# Fitting an antibody to vitellogenin-1

The surface we are looking at is a patch of strands bordered by loops on vitellogenin-1 (vit-1), a yolk protein precursor from Caenorhabditis elegans. The binder was an antibody Fv, with a heavy and a light chain, and a script made each set of changes on the best design so far. All the structures and binding effects that follow were computed, and none was measured.

The target sequence: SVCKVQKNQIRTFDDVLYNTPLTTCYSLIAKDCSEEPTFAVLSKKTEKNSEEMIIKVIRGEQEIVAQLQNEEIRVKVDGKKILSEDYSAHQIERLGESDIVIELPEGEVRFDGYTIKTQLPSYSRKNQLCGLCGNNDDESTNEFYTSDNTETKDIEEFHRSYLLKNEECE

The starting antibody: VH: EVQLVQSGAEVKKPGSSVKVSCKASGGTFSNYAISWVRQAPGQGLEWMGVIIPIFGRANYAQKFQGRVTITADESTSTAYMELSSLRSEDTAVYYCARGKYRGSYFDYWGQGTLVTVSS VL: NFMLTQPHSVSESPGKTVTISCTRSSGSIASYYVQWYQQRPGSAPTTVIYEDNQRPSGVPDRFSGSIDSSSNSASLTISGLKTEDEADYYCQSYDSSTHWVVFGGGTKLTVL

Here is the predicted structure of the unmutated complex.
Amino acid sequence: SVCKVQKNQIRTFDDVLYNTPLTTCYSLIAKDCSEEPTFAVLSKKTEKNSEEMIIKVIRGEQEIVAQLQNEEIRVKVDGKKILSEDYSAHQIERLGESDIVIELPEGEVRFDGYTIKTQLPSYSRKNQLCGLCGNNDDESTNEFYTSDNTETKDIEEFHRSYLLKNEECE
Amino acid sequence: EVQLVQSGAEVKKPGSSVKVSCKASGGTFSNYAISWVRQAPGQGLEWMGVIIPIFGRANYAQKFQGRVTITADESTSTAYMELSSLRSEDTAVYYCARGKYRGSYFDYWGQGTLVTVSS
Amino acid sequence: NFMLTQPHSVSESPGKTVTISCTRSSGSIASYYVQWYQQRPGSAPTTVIYEDNQRPSGVPDRFSGSIDSSSNSASLTISGLKTEDEADYYCQSYDSSTHWVVFGGGTKLTVL
Repeated sequence: SVCKVQKNQIRTFDDVLYNTPLTTCYSLIAKDCSEEPTFAVLSKKTEKNSEEMIIKVIRGEQEIVAQLQNEEIRVKVDGKKILSEDYSAHQIERLGESDIVIELPEGEVRFDGYTIKTQLPSYSRKNQLCGLCGNNDDESTNEFYTSDNTETKDIEEFHRSYLLKNEECE
Repeated sequence: EVQLVQSGAEVKKPGSSVKVSCKASGGTFSNYAISWVRQAPGQGLEWMGVIIPIFGRANYAQKFQGRVTITADESTSTAYMELSSLRSEDTAVYYCARGKYRGSYFDYWGQGTLVTVSS
Repeated sequence: NFMLTQPHSVSESPGKTVTISCTRSSGSIASYYVQWYQQRPGSAPTTVIYEDNQRPSGVPDRFSGSIDSSSNSASLTISGLKTEDEADYYCQSYDSSTHWVVFGGGTKLTVL
């Protein structure tokens, strides 16, 4: 299953397409919401009117932040800038000047500054997913689960529940 | 502006537990790294552990492994540190501190919470 | 596992320059960022240098940080000392394998 975030739209793991204008506040894209979380993927826009994004991937004991700067992907691991020759030591692969793959425990995230593709296999209930990419349960109904695990048909309520608003973003 | 406001001072007996809270203002803190740092009277700073609330797992300094539990409640923008099996040497000021990511410097500190352990 | 060693105290006259050292016991000081915190009596620490040599907004440019790989140490330099600089100063770095934050033992700066 693949979840794609691009051009203010999300195509979920369950192949549901909807508009979600990301903001300069981080939103939860996809997360292992089991009792022992193994990853989380977050994203925000670099600027209010841009299609360019910043991605944050929390993976095990590492926090990876990537963004496009000067036509080249810049990667920080735990806040330290990592040069492309060191990517493999952090399970990151460079596919081109502005295109990287970040490994997950059971999948991967591909990012080029404008598109986020999260690829995961189907999971048992023990690897429960949450976030704007949905729960990967192979059902493409109009029903979504908010961050407090409440079922809703209101896409705006669904979006708001994963938006991380604070005074430092808008 | 961002502020970290901690719960008030506590006096505890040896063998008991204490739970200190740290509430962030300015919206959710869910994607920030919240650390706990203590300072015994006349002593230096000692890091205890960290949580990123949206991820939900804490990491602890080896010295405190097994005695400290760090948690967060995203709905109230509040982090907690609970220290069990208290001894007199646990008397200290306990600070929460925020970083933008796990390896960052601490850009905001709480005011500190004095925990006194005495019989 | 490593330690950051600072002198216990330093003193210097107003208007002069002081340097506080922070020596890393194992691993390279240059591999991870070093932060410096100032703590006045009764107050929470505040950052005066981050990421080796950067100053937060509001910190005077007479505060500077540096790294010396040959001695495996970091330094905080305060020029033009003022009596308000009298405080405890802590360096801080990281262990990437454990993700532990390590503080130096602290240095009491006295301005005489």

Residues are numbered sequentially along each chain, not by an antibody numbering scheme. At the outset, the antibody could not be placed on the target with any confidence.

## 1. Heavy positions 54 and 57

The first design changed I to M at position 54 and R to T at position 57, both in heavy CDR2, and predicted binding stayed just as poor. One change made a greasy side chain more flexible, and the other removed a positive charge. Neither version had a dependable pose from which to read contacts, and the starting antibody was kept.

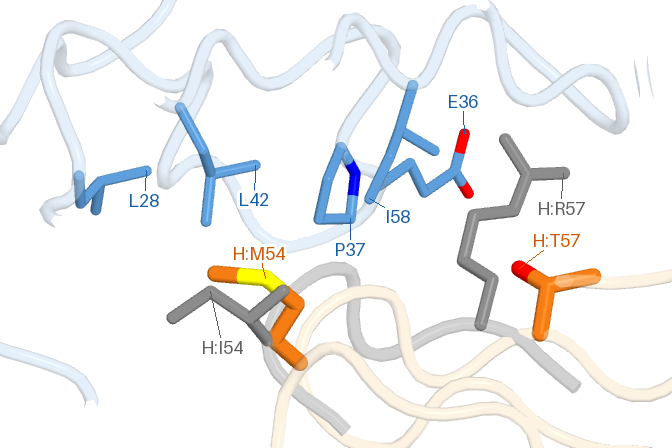
Heavy I to M at position 54 and R to T at position 57, with old side chains gray, new ones orange, and target L28, E36, P37, L42 and I58 blue. These views use one predicted model apiece and draw its polar contacts as dashes; a bond that most other predictions lack is treated as absent in the text.

## 2. Heavy positions 30 and 57

Next came S to D at position 30, in heavy CDR1, with R to T at heavy position 57. Predicted binding was no stronger. The pair made the loops more negative, but the antibody still found no clear site, and both changes were dropped.

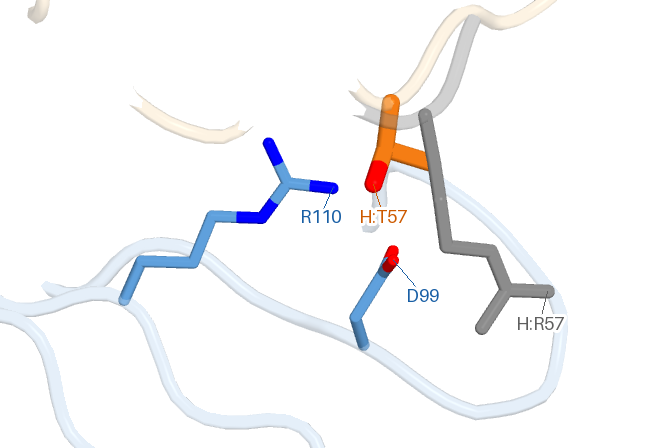
Heavy R to T at position 57 with target D99 and R110, the old binder laid onto the new pose.

## 3. Heavy positions 57 and 105

Pairing R to T at position 57 with Y to W at position 105, both heavy, left predicted binding equally weak. Tryptophan offered a broader ring in CDR3, yet the placement remained uncertain, so we stayed with the starting sequence.

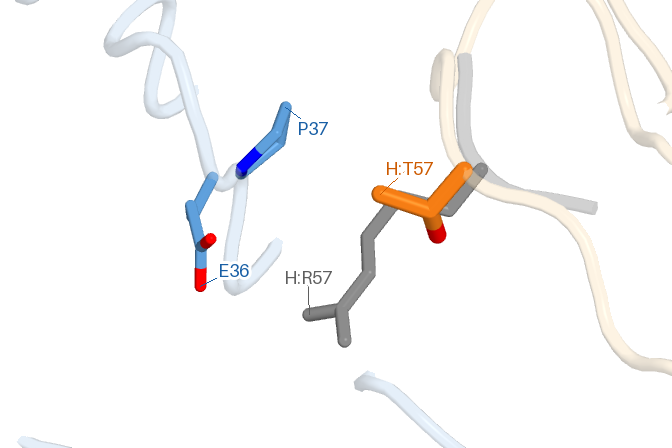
Heavy R to T at position 57, shown with target E36 and P37.

## 4. Heavy positions 55 and 57

This design changed F to W at position 55 and R to T at position 57 in the heavy chain. Predicted binding was as poor as before. The larger ring was now in CDR2, but no reliable interface emerged, and nothing was carried forward.

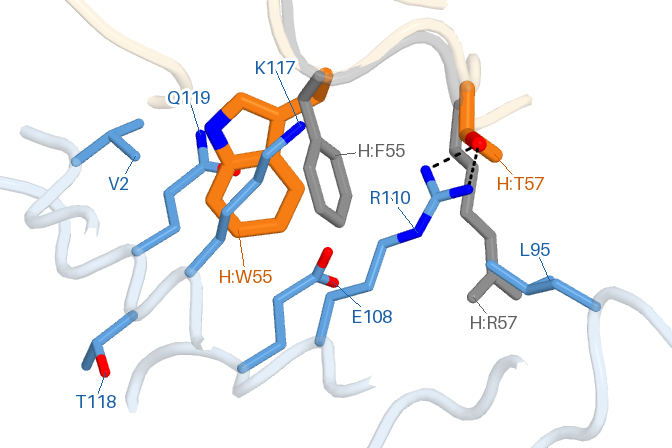
Heavy F to W at position 55 and R to T at position 57 with target residues including L95, E108 and R110, the old binder laid onto the new pose.

## 5. Heavy positions 31 and 50

With N to D at position 31 and V to S at position 50 in the heavy chain, predicted binding became far stronger. The antibody now had a well-defined pose. In CDR1, heavy D31 formed a salt bridge with target K56 and rested against target L164. Aspartate is about the size of asparagine, but it brings a negative charge that suits a lysine.

Heavy S50, in CDR2, made no lasting contact with the target, though a smaller side chain there may have let the neighbouring loops settle. It is tempting to credit the salt bridge, but the changes arrived together. Both went into the best design so far.

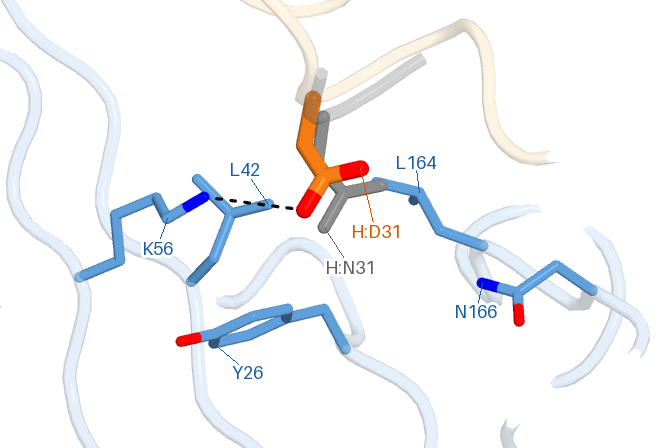
Heavy N to D at position 31, with target Y26, L42, K56, L164 and N166.

## 6. Heavy positions 31, 50 and 57, with arginine

Three heavy changes followed: D to R at position 31, S to V at position 50 and R to T at position 57. Predicted binding was far weaker, and the defined pose was lost. Before, heavy D31 had paired with target K56, and heavy R57 had hydrogen bonded to the backbone of target P37. An arginine at 31 would be expected to repel that lysine, but either other change could also have done the damage. Design 5 stood.

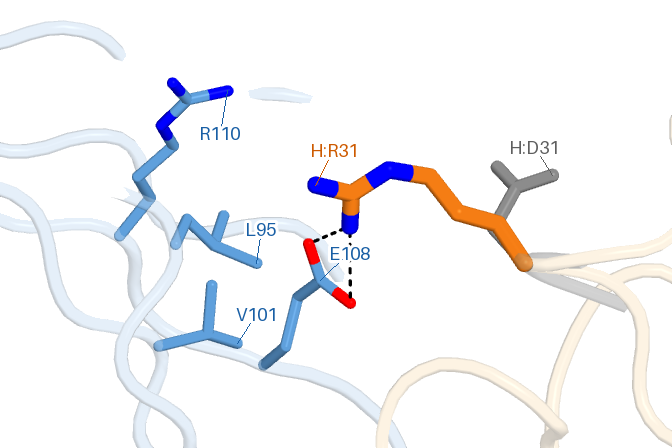
Heavy D to R at position 31 with target L95, V101, E108 and R110, the old binder laid onto the new pose.

## 7. Heavy positions 31, 50 and 57, with tyrosine

Here the heavy chain took D to Y at position 31, again with S to V at position 50 and R to T at position 57. The result was much weaker predicted binding than for design 5. A bulky, neutral tyrosine could not replace the salt bridge to target K56, although without a trustworthy pose we cannot say that this was the cause. The changes were discarded.

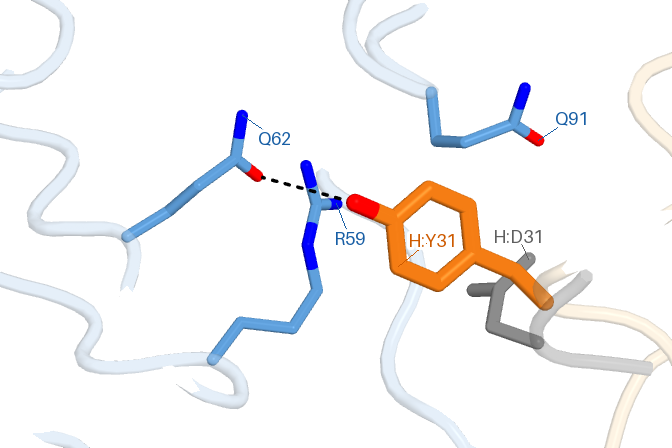
Heavy D to Y at position 31 with target R59, Q62 and Q91, the old binder overlaid on the new pose.

## 8. Heavy positions 31, 50 and 57, with serine

D to S at position 31, alongside S to V at position 50 and R to T at position 57, all heavy, also made predicted binding far weaker. Serine is small, so bulk at 31 could not explain all three lost poses. Each of these designs had given up the charge that paired with target K56, but each also carried the same two companion changes. Design 5 remained the best design so far.

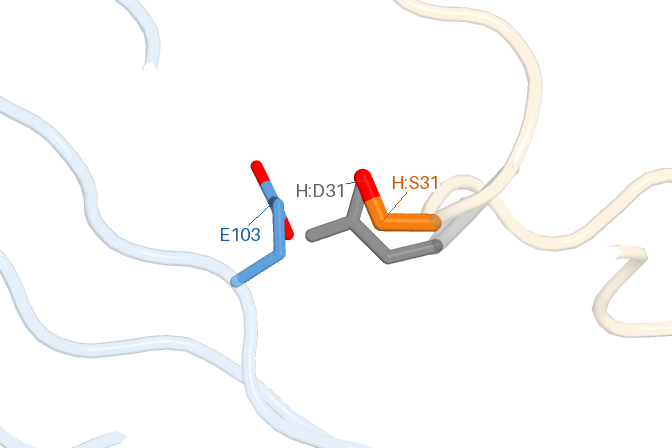
Heavy D to S at position 31 with target E103, the old binder overlaid on the new pose.

## 9. Heavy positions 50 and 57

This design made only the heavy changes S to V at position 50 and R to T at position 57. Predicted binding was again far weaker. Even with heavy D31 present, the antibody had no secure placement, so the previous three designs told us little about position 31. Either valine was poorly accommodated at 50, or the hydrogen bond from heavy R57 to target P37 was needed, or both. Design 5 was retained.

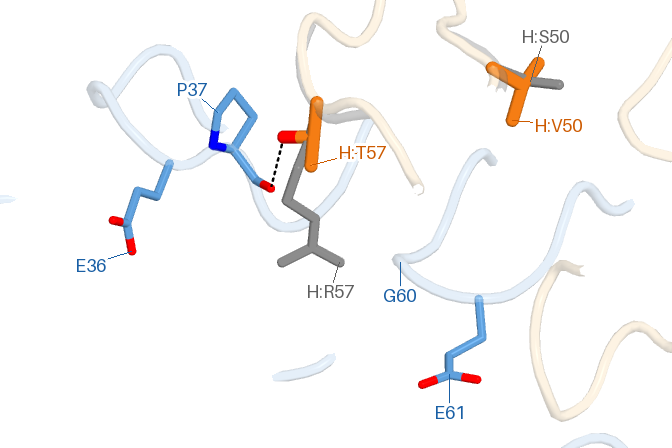
Heavy R to T at position 57 and S to V at position 50, with target E36, P37, G60 and E61.

## 10. Heavy positions 28 and 50

Changing T to P at position 28 and S to A at position 50 in the heavy chain gave stronger predicted binding. Heavy T28 had lain against target N166, and proline touched both N166 and E168. Nearby, the backbone of heavy G27 gained a hydrogen bond to target E167. Heavy D31 added a backbone hydrogen bond to target K56 and a contact with target Y26, while heavy Y101 lost its contact with target D78.

Proline restricts the backbone and might have steadied CDR1. Alanine, like serine, made no steady target contact, but it might have fitted better within the antibody. This design could not separate those ideas, and both changes were carried forward.

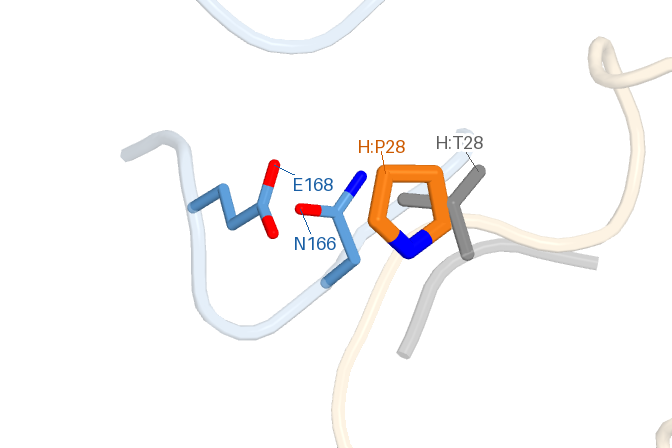
Heavy T to P at position 28, with target N166 and E168.

## 11. Heavy position 99 and light position 32

Then came G to S at position 99 of the heavy chain and Y to H at position 32 of the light chain. Predicted binding was slightly stronger. In light CDR1, Y32 had hydrogen bonded to the backbone of target D78 and leaned on target D78 and K80. Histidine, a smaller polar ring, kept the hydrogen bond and the K80 contact but no longer packed against D78.

Heavy position 99, in CDR3, had no consistent target contact in either form, though heavy R102 gained one with target E63. These shifts did not clearly explain the small gain. With both changes, this became the best design so far.

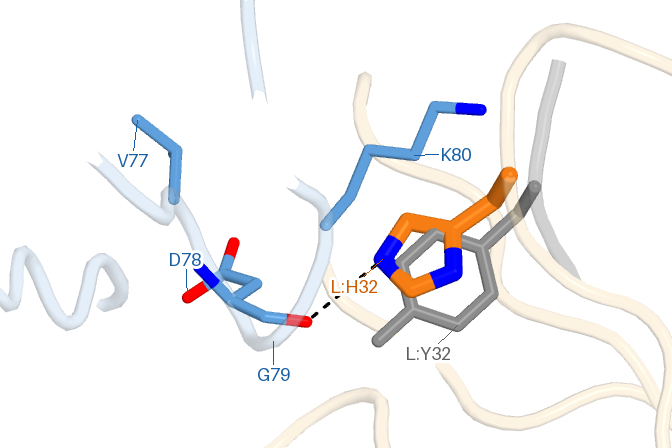
Light Y to H at position 32, with target V77, D78, G79 and K80.

## 12. Heavy position 54

A single heavy change, I to Y at position 54, made predicted binding weaker. Isoleucine had nestled against target L28, L42 and L164. Tyrosine kept the latter two and the backbone hydrogen bond to target K31, but lost L28.

Heavy F55 and R57 picked up contacts with target A40 and E36, respectively. In CDR1, however, heavy G27 lost its bond to target E167, and heavy D31 lost its backbone bond to target K56 and its contact with Y26. The long, polar-tipped ring probably fitted the leucine cluster less well and shifted the loops. Design 11 was kept.

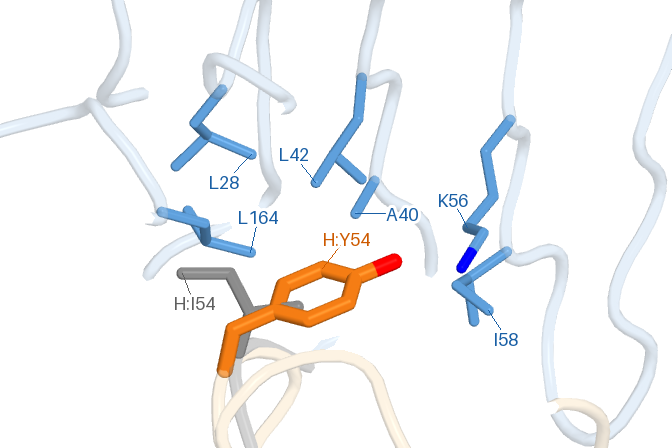
Heavy I to Y at position 54, with target L28, A40, L42, K56, I58 and L164.

## 13. Heavy positions 57, 105 and 108

The heavy chain next received R to T at position 57, Y to A at position 105 and Y to I at position 108. Predicted binding was about the same. Threonine only grazed target P37, where arginine had made a hydrogen bond, and the two CDR3 positions had no steady hold on the target before or after.

Now think back to design 9. Since heavy T57 was tolerated here, heavy V50 became the likelier cause of that collapse, although the surrounding sequence differed. Design 11 stayed in place.

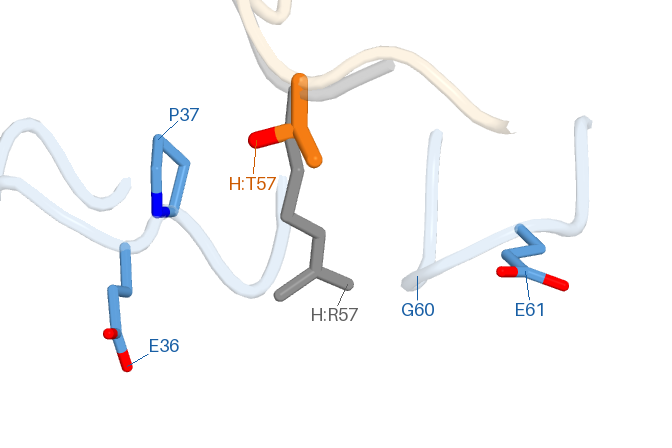
Heavy R to T at position 57, with target E36, P37, G60 and E61.

## 14. Heavy position 28

Changing P to T at position 28 of the heavy chain left predicted binding essentially unchanged. Threonine hydrogen bonded to target N166 and E168 where proline had packed against them, and heavy R98 gained a salt bridge with target E168. In exchange, hydrogen bonds from heavy G27 to target E167 and from heavy R102 to the backbone of target E61 disappeared.

Proline was thus dispensable here, which suggested that heavy A50 may have supplied much of the gain in design 10. The change was not adopted.

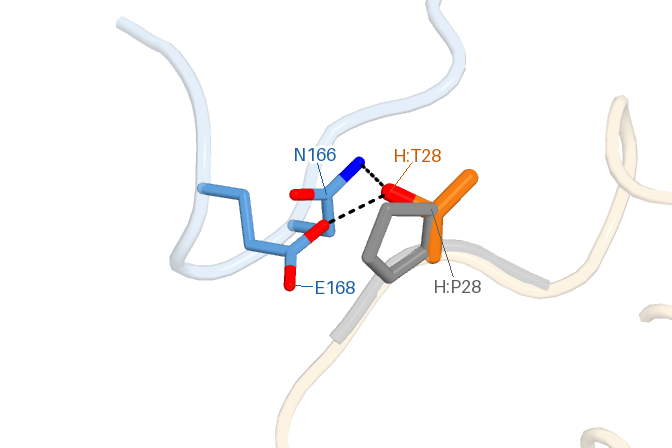
Heavy P to T at position 28, with target N166 and E168.

## What this surface wants

The best design overall was design 11, with far stronger predicted binding than the start. It carried heavy P28, D31, A50 and S99, together with light H32.

Its sequence: VH: EVQLVQSGAEVKKPGSSVKVSCKASGGPFSDYAISWVRQAPGQGLEWMGAIIPIFGRANYAQKFQGRVTITADESTSTAYMELSSLRSEDTAVYYCARSKYRGSYFDYWGQGTLVTVSS VL: NFMLTQPHSVSESPGKTVTISCTRSSGSIASHYVQWYQQRPGSAPTTVIYEDNQRPSGVPDRFSGSIDSSSNSASLTISGLKTEDEADYYCQSYDSSTHWVVFGGGTKLTVL

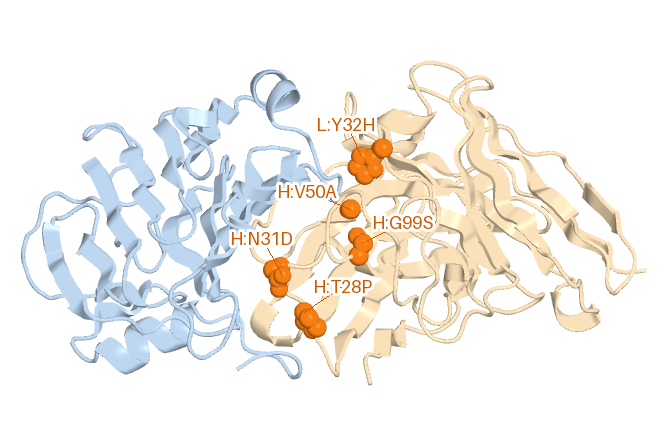
The whole final complex, with the target pale blue, the binder pale orange and the side chains that differ from the start as orange spheres.

The predictions favored a hydrophobic centre supplied by heavy CDR2. Heavy I54 met target L28, L42 and L164, heavy I52 met target I58, and heavy F55 lay across target P37, T38, F39, I58 and G60. Beside them, an acidic heavy D31 complemented target K56, though its contribution was never isolated.

Heavy CDR3 and the light chain covered the charged edge. Heavy Y101 and R102 both engaged target E63, while light H32 and Y94 hydrogen bonded to target D78 and light Y33 rested on target K80. Of these, only light position 32 was varied, and both polar rings served there.

Overall, the predictions favored a branched aliphatic side chain at heavy 54 and aspartate at heavy 31 combined with a small residue, alanine or serine, at heavy 50. They accepted proline or threonine at heavy 28 and left some freedom at heavy 57, 105 and 108. They argued against tyrosine at heavy 54 and, by inference, against valine at heavy 50, a position that seemed to matter without steadily touching the target.